# Antibody Fv variants against UPF0102 protein IALB_0631

The target was UPF0102 protein IALB_0631: MTNDKKENKKTFGSEGEEIAAKYLVEKGFEIIERNYFVGHGEIDMIATDPKDNYLVFVEVKTRNTMDFGDPAYAINKKKMTQLKKLAELYLAEKNIMEQDCRFDVITVLMIDSDNPIIEHFENAFM

The starting Fv, numbered sequentially along each chain, was: VH: QVQLQESGPGLVKPSQTLSLTCSFSGFSLSSNAYGVGWIRQPSGKGLEWLAYIDSDDDKRYNPSLKSRLTISKDTSKNQVSLKITSVTAADTAVYFCAREPFGFFAYWGQGTLVTVSS VL: DIQMTQSTSSLSASVGDRVTITCRASQRIGLGLAWYQQKPGKAVKLLIYYANRLHSGVPSRFSGSGSGTDYTLTISSLQQEDFATYFCQQSGSRPFTFGQGTKLEIK

Co-folded model of the target and the binder:
């Protein structure tokens, strides 16, 4: 029962990330890495945008309720700091220098899992 | 200058709750750049990460112990507390607290020995 | 859980020697690796974080390398004060796990 509850939440978040991944591929992005993790933080996806060859660090936010007035779409300062640090570590690990980068947010609303609502916020923070 | 010091009961009987306090100076948990973690070292054995708490009250636990661990903080006192319920002899160890931003332990306390014995 | 293996439990060397200590992760951890020094009666000291970054106040004779599963700590010219036990620790996945340690003994 307790494990089933945890697995349901984990599966729900993973389903939202899979939906976001398919969305990016359909837009022509190349997904380079998923679930890049160090310490207490994770970048959900790292991709290249074919339009401008930007390296894009993607945060996926999955919801199953209609909380449009909720600031859940906003990334708080702690998460922004964490993502910037993880991006720095990724670039260092791959010896990437002089690469244009940005941070994107994708929200996935799964009230109807057969018809999720996807919003993509490019350059969501600097 | 960053400093941390652990305090604990020294001796705890089996089945009781072990309570530990980390008192620190030179940083505060009012900034999102800092967190405090707990590590233990049983005699003759390796180090084991236990728990983490940060300024946003974000808490992480070692899954193998998660049902027995509770971490909390008192930001105004620069203290972090760890409780371990239902202790056994396997919980006998030196307990350390450390500043743990981003998953490494930059500054450690000296450690406090806790013995679980009848 | 990720297992961290330090294949050598003790190592003997002389002052002035170049010393390497190795650590292997059971799966890829990237730059999520740190090295620590533990001396009897002293607080544990962070030496290297993110696999190759020198912590403040640590002598430049210490260095780290690796970015996948195989990592090394190098002391380029061993000093008397470097007699200690050295641990690696991974932060590529929770729970964070430690190597069992390598005791560096001076001949």
């Amino acid at each position: 029962m307790t494990n089933d509850k945890k697995e349901n939440k984990k599966t729900f978040g993973s389903e939202g990330e899979e939906i976001a991944a398919k969305y990016l591929v359909e837009k022509g992005f190349e997904i380079i890495e998923r679930n890049y993790f160090v310490g207490h933080g994770e970048i959900d996806m790292i991709a290249t945008d074919p339009k401008d060859n930007y390296l894009v660090f993607v945060e996926v936010k999955t919801r199953n309720t209609m909380d449009f007035g909720d600031p859940a779409y906003a990334i708080n300062k702690k998460k922004m700091t964490q993502l910037k640090k993880l991006a720095e570590l990724y670039l260092a690990e791959k010896n990437i220098m002089e690469q244009d980068c940005r941070f994107d947010v994708i929200t996935v609303l799964m009230i109807d899992s057969d018809n999720p609502i996807i919003e993509h916020f490019e350059n969501a923070f600097m | 200058q960053v400093q941390l010091q652990e305090s604990g009961p020294g001796l705890v009987k089996p089945s009781q709750t072990l309570s530990l306090t980390c008192s620190f100076s030179g940083f505060s948990l009012s900034s999102n750049a800092y967190g405090v973690g707990w590590i233990r070292q049983p005699s003759g054995k390796g180090l084991e990460w236990l728990a983490y708490i940060d300024s946003d009250d974000d808490k992480r636990y070692n899954p193998s112990l998660k049902s027995r661990l509770t971490i909390s903080k008192d930001t105004s006192k620069n203290q972090v507390s760890l409780k371990i319920t239902s202790v056994t002899a396997a919980d006998t160890a030196v307990y350390f607290c450390a500043r743990e931003p981003f998953g490494f332990f930059a500054y450690w306390g000296q450690g406090t020995l806790v013995t679980v014995s009848s | 859980d990720i297992q961290m293996t330090q294949s050598t439990s003790s190592l003997s060397a002389s002052v002035g020697d170049r010393v390497t200590i190795t650590c292997r992760a059971s799966q890829r951890i990237g730059l999520g690796l740190a090295w620590y020094q533990q001396k009897p009666g002293k607080a544990v000291k962070l030496l290297i974080y993110y696999a190759n970054r020198l912590h403040s106040g640590v002598p430049s004779r210490f260095s780290g390398s690796g970015s996948g599963t195989d990592y090394t700590l190098t002391i380029s010219s061993l000093q008397q004060e470097d007699f200690a036990t050295y641990f690696c620790q991974q932060s590529g996945s929770r729970p964070f796990t430690f190597g069992q340690g390598t005791k560096l003994e001076i001949k």

All structures and effects were computational predictions, and none was measured in the laboratory.

## 1. Light R28E

Predicted affinity fell with light R28E. In the parent, this CDR-L1 arginine formed a salt bridge with target E93, despite lying near the positive target K94. The variant could not be placed reliably, but reversing the charge probably turned attraction to E93 into repulsion.

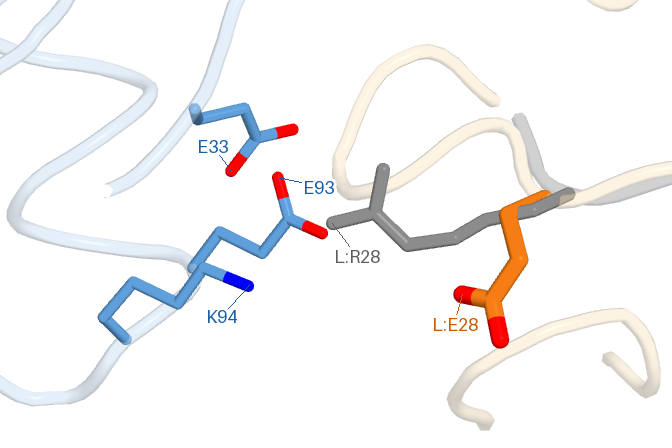
Light R28E overlaid on the parent's pose, with the old side chain gray, the new one orange and target E33, E93 and K94 blue. In every panel, a dashed line is a polar contact in that particular model; the text goes by what most predictions agree on, which may be fewer bonds.

## 2. Light R28Q

Light R28Q also lowered predicted affinity. Glutamine can form hydrogen bonds but lacks the charge for a salt bridge with target E93. Although the binding geometry was uncertain, the result suggested that polarity alone could not replace arginine.

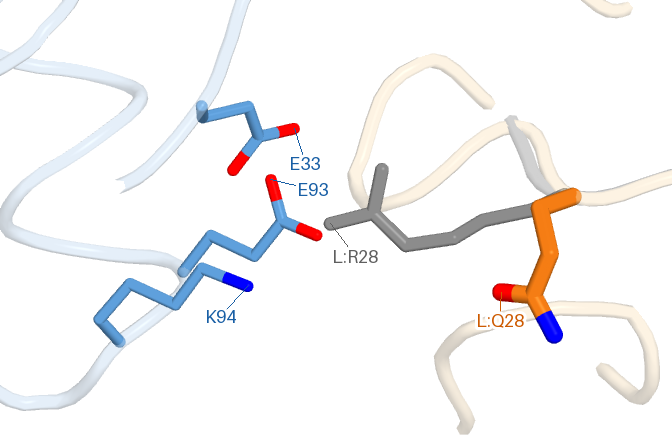
Light R28Q overlaid on the parent's pose, beside target E33, E93 and K94.

## 3. Light R94L

The mutation light R94L brought a fall in predicted affinity. This CDR-L3 arginine had rested against target F37 and hydrogen-bonded to target H40. Leucine's shorter, nonpolar side chain cannot make that bond, a plausible cause, though the variant gave no dependable structure to inspect.

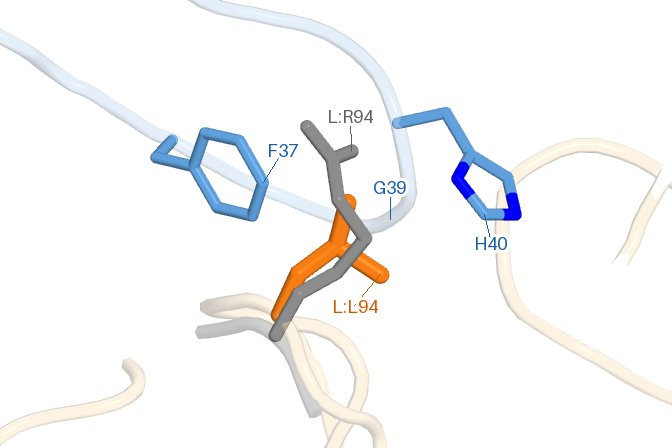
Light R94L superimposed on the parent's pose, with target F37, G39 and H40.

## 4. Heavy Y52H

With heavy Y52H, predicted affinity fell, and the starting design remained the parent. The CDR-H2 tyrosine had packed against target H40. A smaller, more polar histidine ring may have covered that residue less well, but its contacts could not be established.

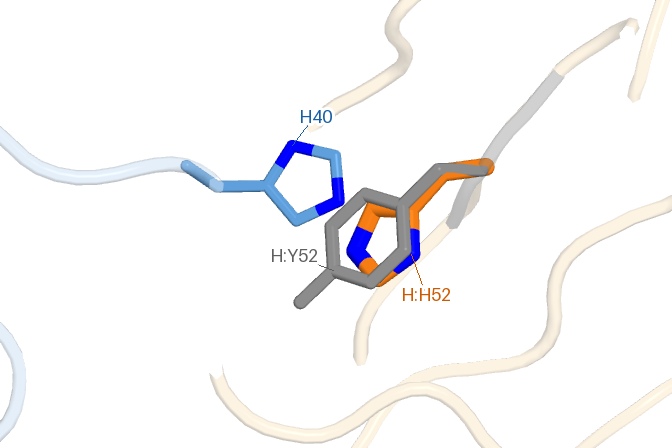
Heavy Y52H superimposed on the parent's pose, next to target H40.

## 5. Light L31M

Predicted affinity rose with light L31M, and this variant became the parent. Leucine in CDR-L1 had contacted target A92 and E93; methionine kept those contacts and also reached target L89. Its longer, flexible side chain probably fitted more fully against the nonpolar surface of this helix.

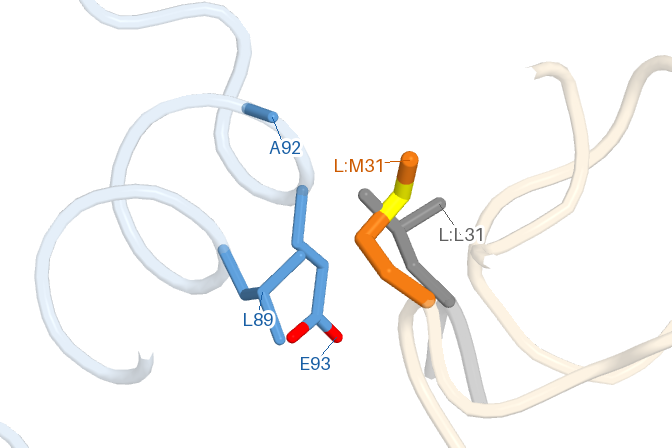
Light L31M with target L89, A92 and E93.

## 6. Light S91Y

Light S91Y reduced predicted affinity. The backbone of this CDR-L3 serine had hydrogen-bonded to the backbone of target G39. Tyrosine preserved the bond and added packing against target V38 and G39, while heavy N32 gained contact with target K78. However, light R94 lost its hydrogen bond to target H40, which may have outweighed the extra packing.

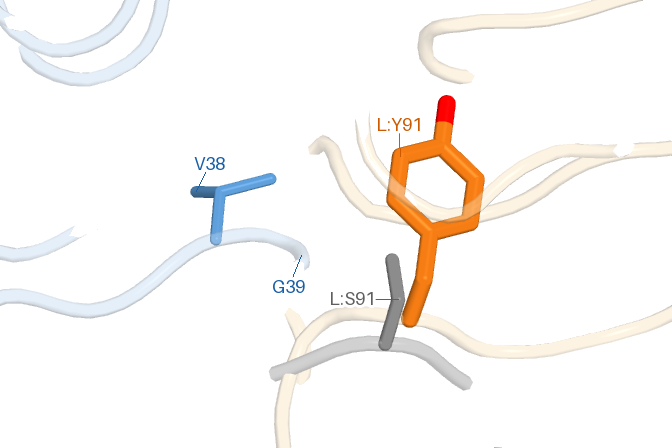
Light S91Y with target V38 and G39.

## 7. Light R28Y

Predicted affinity fell sharply with light R28Y. In the current parent, the arginine formed salt bridges with target E33 as well as E93, whereas the variant's placement was unreliable. Acidic, neutral polar and aromatic replacements had all fared worse, suggesting that positive charge mattered here despite the nearby target K94.

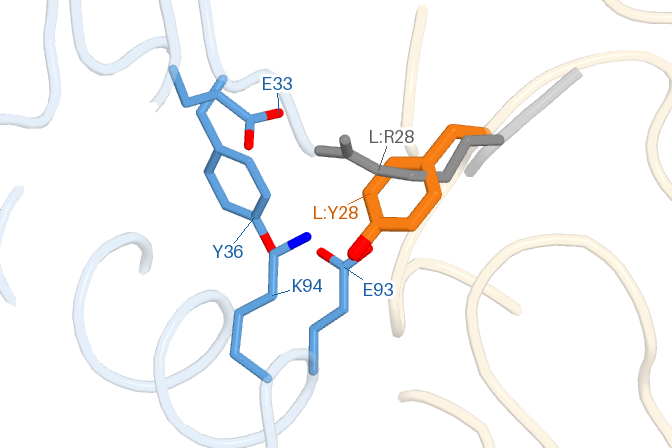
Light R28Y overlaid on the parent's pose, with target E33, Y36, E93 and K94.

## 8. Heavy Y34D

Heavy Y34D raised predicted affinity and was carried forward alongside light L31M. Neither tyrosine nor aspartate at this CDR-H1 position touched the target consistently, so the contacts did not explain the gain.

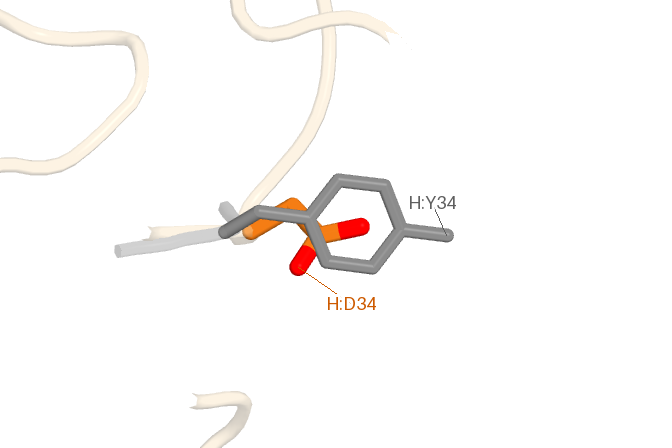
Heavy Y34D, with no target residue near enough to be drawn.

## 9. Heavy F102D

A rise in predicted affinity followed heavy F102D, which joined the parent. Phenylalanine in CDR-H3 had only grazed target G39. Aspartate instead hydrogen-bonded to the backbone of target H40 and formed a salt bridge with target K85, although heavy R60 lost contact with H40. A small carboxylate apparently suited this polar site better than an underused aromatic ring.

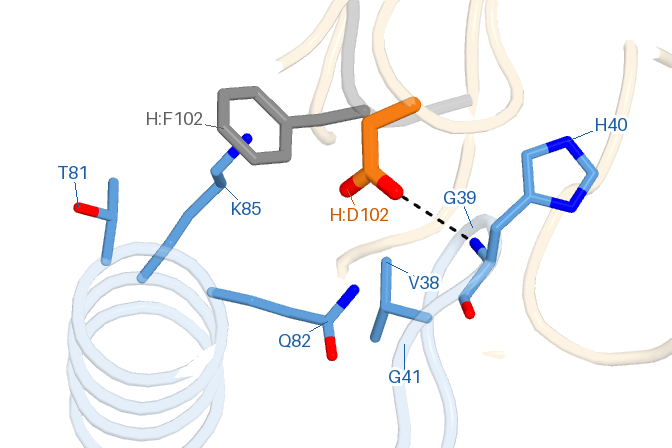
Heavy F102D among target residues including G39, H40 and K85.

## 10. Light F96V

Predicted affinity dropped with light F96V. The CDR-L3 phenylalanine had lain against target G39 and H40, whereas valine made no lasting target contact. Target H40 also lost packing from heavy E100 and its hydrogen bond with light R94, while gaining one from the backbone of heavy G103. The large ring probably both filled space against the loop and supported neighboring interactions.

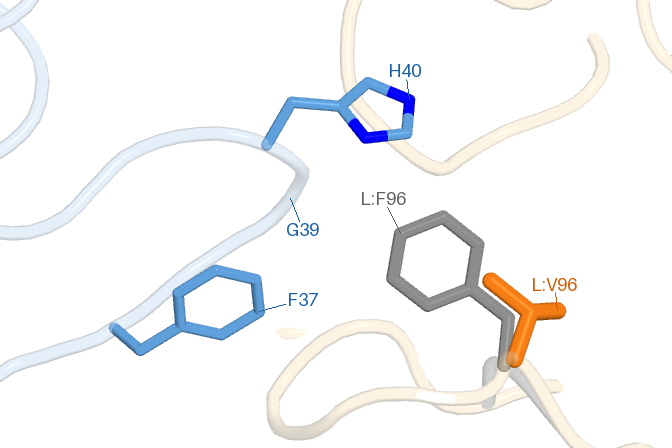
Light F96V with target F37, G39 and H40.

## 11. Light G92S

Light G92S lowered predicted affinity. Glycine and serine each merely brushed target F37, leaving no explanation in the contacts. Glycine may have allowed a CDR-L3 backbone conformation less accessible to serine.

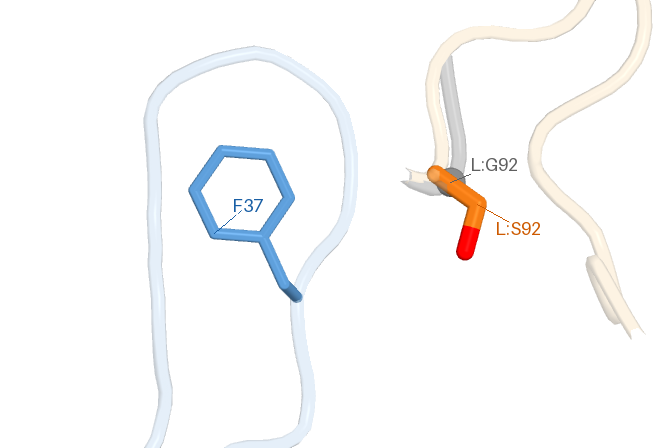
Light G92S beside target F37.

## 12. Light S91T

In the light S91T variant, predicted affinity fell. Threonine retained the backbone hydrogen bond to target G39 and added packing against that residue, but heavy E100 no longer packed against target H40. As with tyrosine, a local gain may have been offset by disturbance around H40.

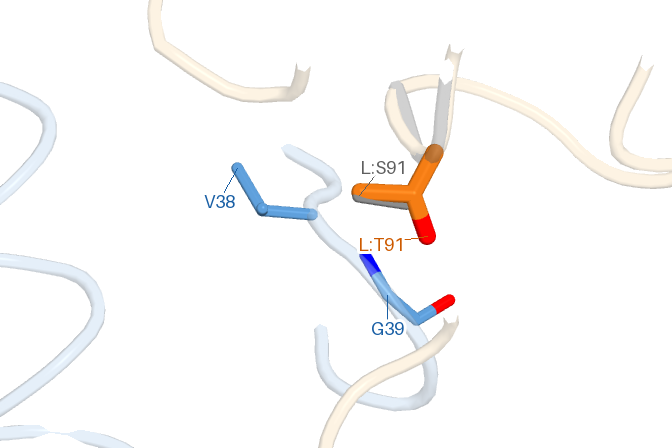
Light S91T with target V38 and G39.

## 13. Light M31R

Predicted affinity declined with light M31R. Arginine retained methionine's packing against target A92 and E93 and added a hydrogen bond to the A92 backbone. It lost the contact with target L89, however, and formed no salt bridge with E93. The hydrophobic contact appeared to be worth more than the new bond.

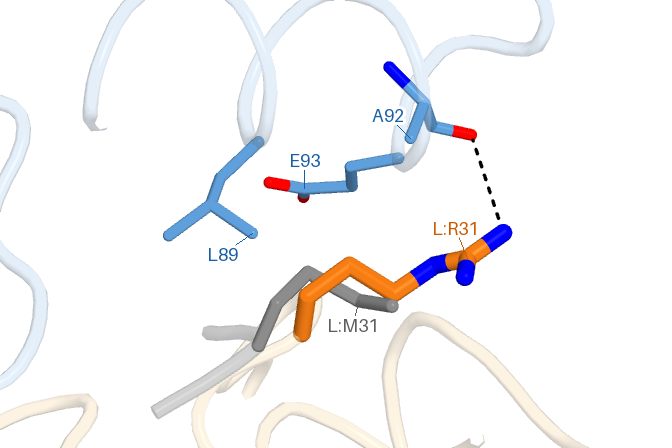
Light M31R with target L89, A92 and E93.

## 14. Light S91L

Light S91L left predicted affinity essentially unchanged, and the parent kept serine. The backbone hydrogen bond to target G39 persisted, while light S67 gained contact with target E93 and light R94 lost its packing against target F37. Size alone therefore seemed not to govern this position. Unlike tyrosine and threonine, leucine spared the contacts to target H40, which may explain why it was tolerated.

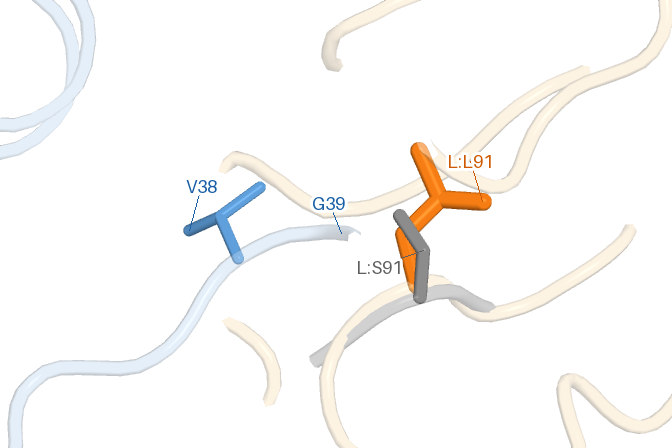
Light S91L with target V38 and G39.

## 15. Light M31I

With light M31I, predicted affinity fell. Isoleucine still contacted target A92 and E93 but touched target V38 in place of L89. Elsewhere, heavy D58 gained a salt bridge with target K78 and heavy R60 regained contact with target H40, while light Y50 lost its packing against target K85. Of the residues tried here, only methionine reached L89, the likely source of its advantage.

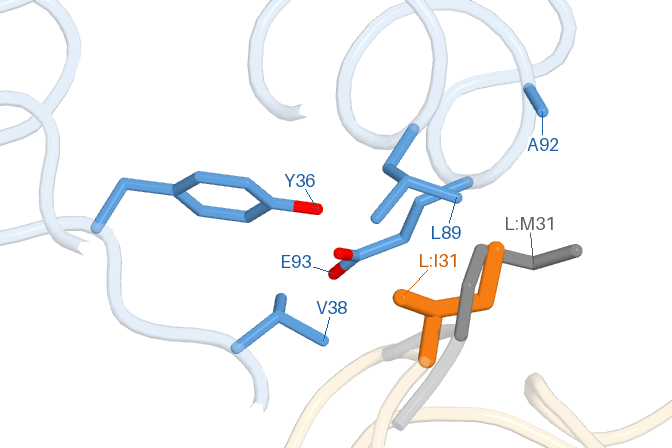
Light M31I with target Y36, V38, L89, A92 and E93.

## The final design and the target's preferences

The best design was variant 9, combining light L31M, heavy Y34D and heavy F102D, with predicted affinity far above that of the start.

Its sequence was: VH: QVQLQESGPGLVKPSQTLSLTCSFSGFSLSSNADGVGWIRQPSGKGLEWLAYIDSDDDKRYNPSLKSRLTISKDTSKNQVSLKITSVTAADTAVYFCAREPDGFFAYWGQGTLVTVSS VL: DIQMTQSTSSLSASVGDRVTITCRASQRIGMGLAWYQQKPGKAVKLLIYYANRLHSGVPSRFSGSGSGTDYTLTISSLQQEDFATYFCQQSGSRPFTFGQGTKLEIK

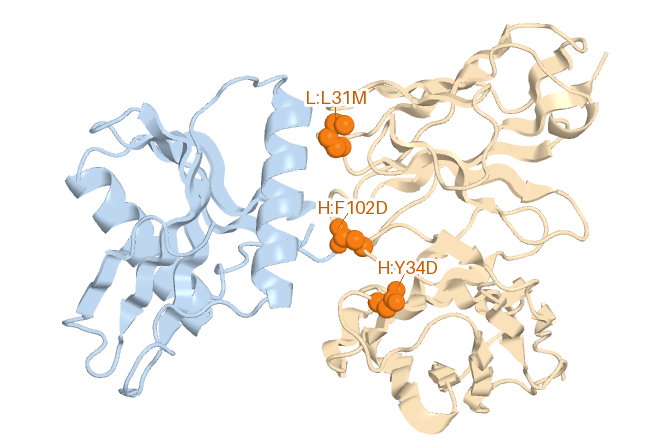
The final complex, with the target pale blue, the binder pale orange and the mutated side chains as orange spheres.

The predictions favored a binder that surrounded target H40 and its loop, with aromatic packing from heavy Y52 and light F96 and hydrogen bonds from heavy E100, heavy D102 and light R94. Light position 91 bonded to target G39 through its backbone and accepted serine or leucine, while glycine was preferred to serine at light position 92.

Around this center, they favored complementary charges: heavy D54 and D56 opposite target K78, heavy D102 opposite target K85, and light R28 opposite target E33 and E93. Target L89 was covered by the flexible, nonpolar light M31 and the aromatic light Y50. Aspartate was also preferred to tyrosine at heavy position 34, for no evident reason.

The predictions argued against replacing light R28 or R94, shrinking the aromatics beside target H40, placing a branched or charged residue at light position 31, or adding packing at light position 91 at the expense of contacts to target H40.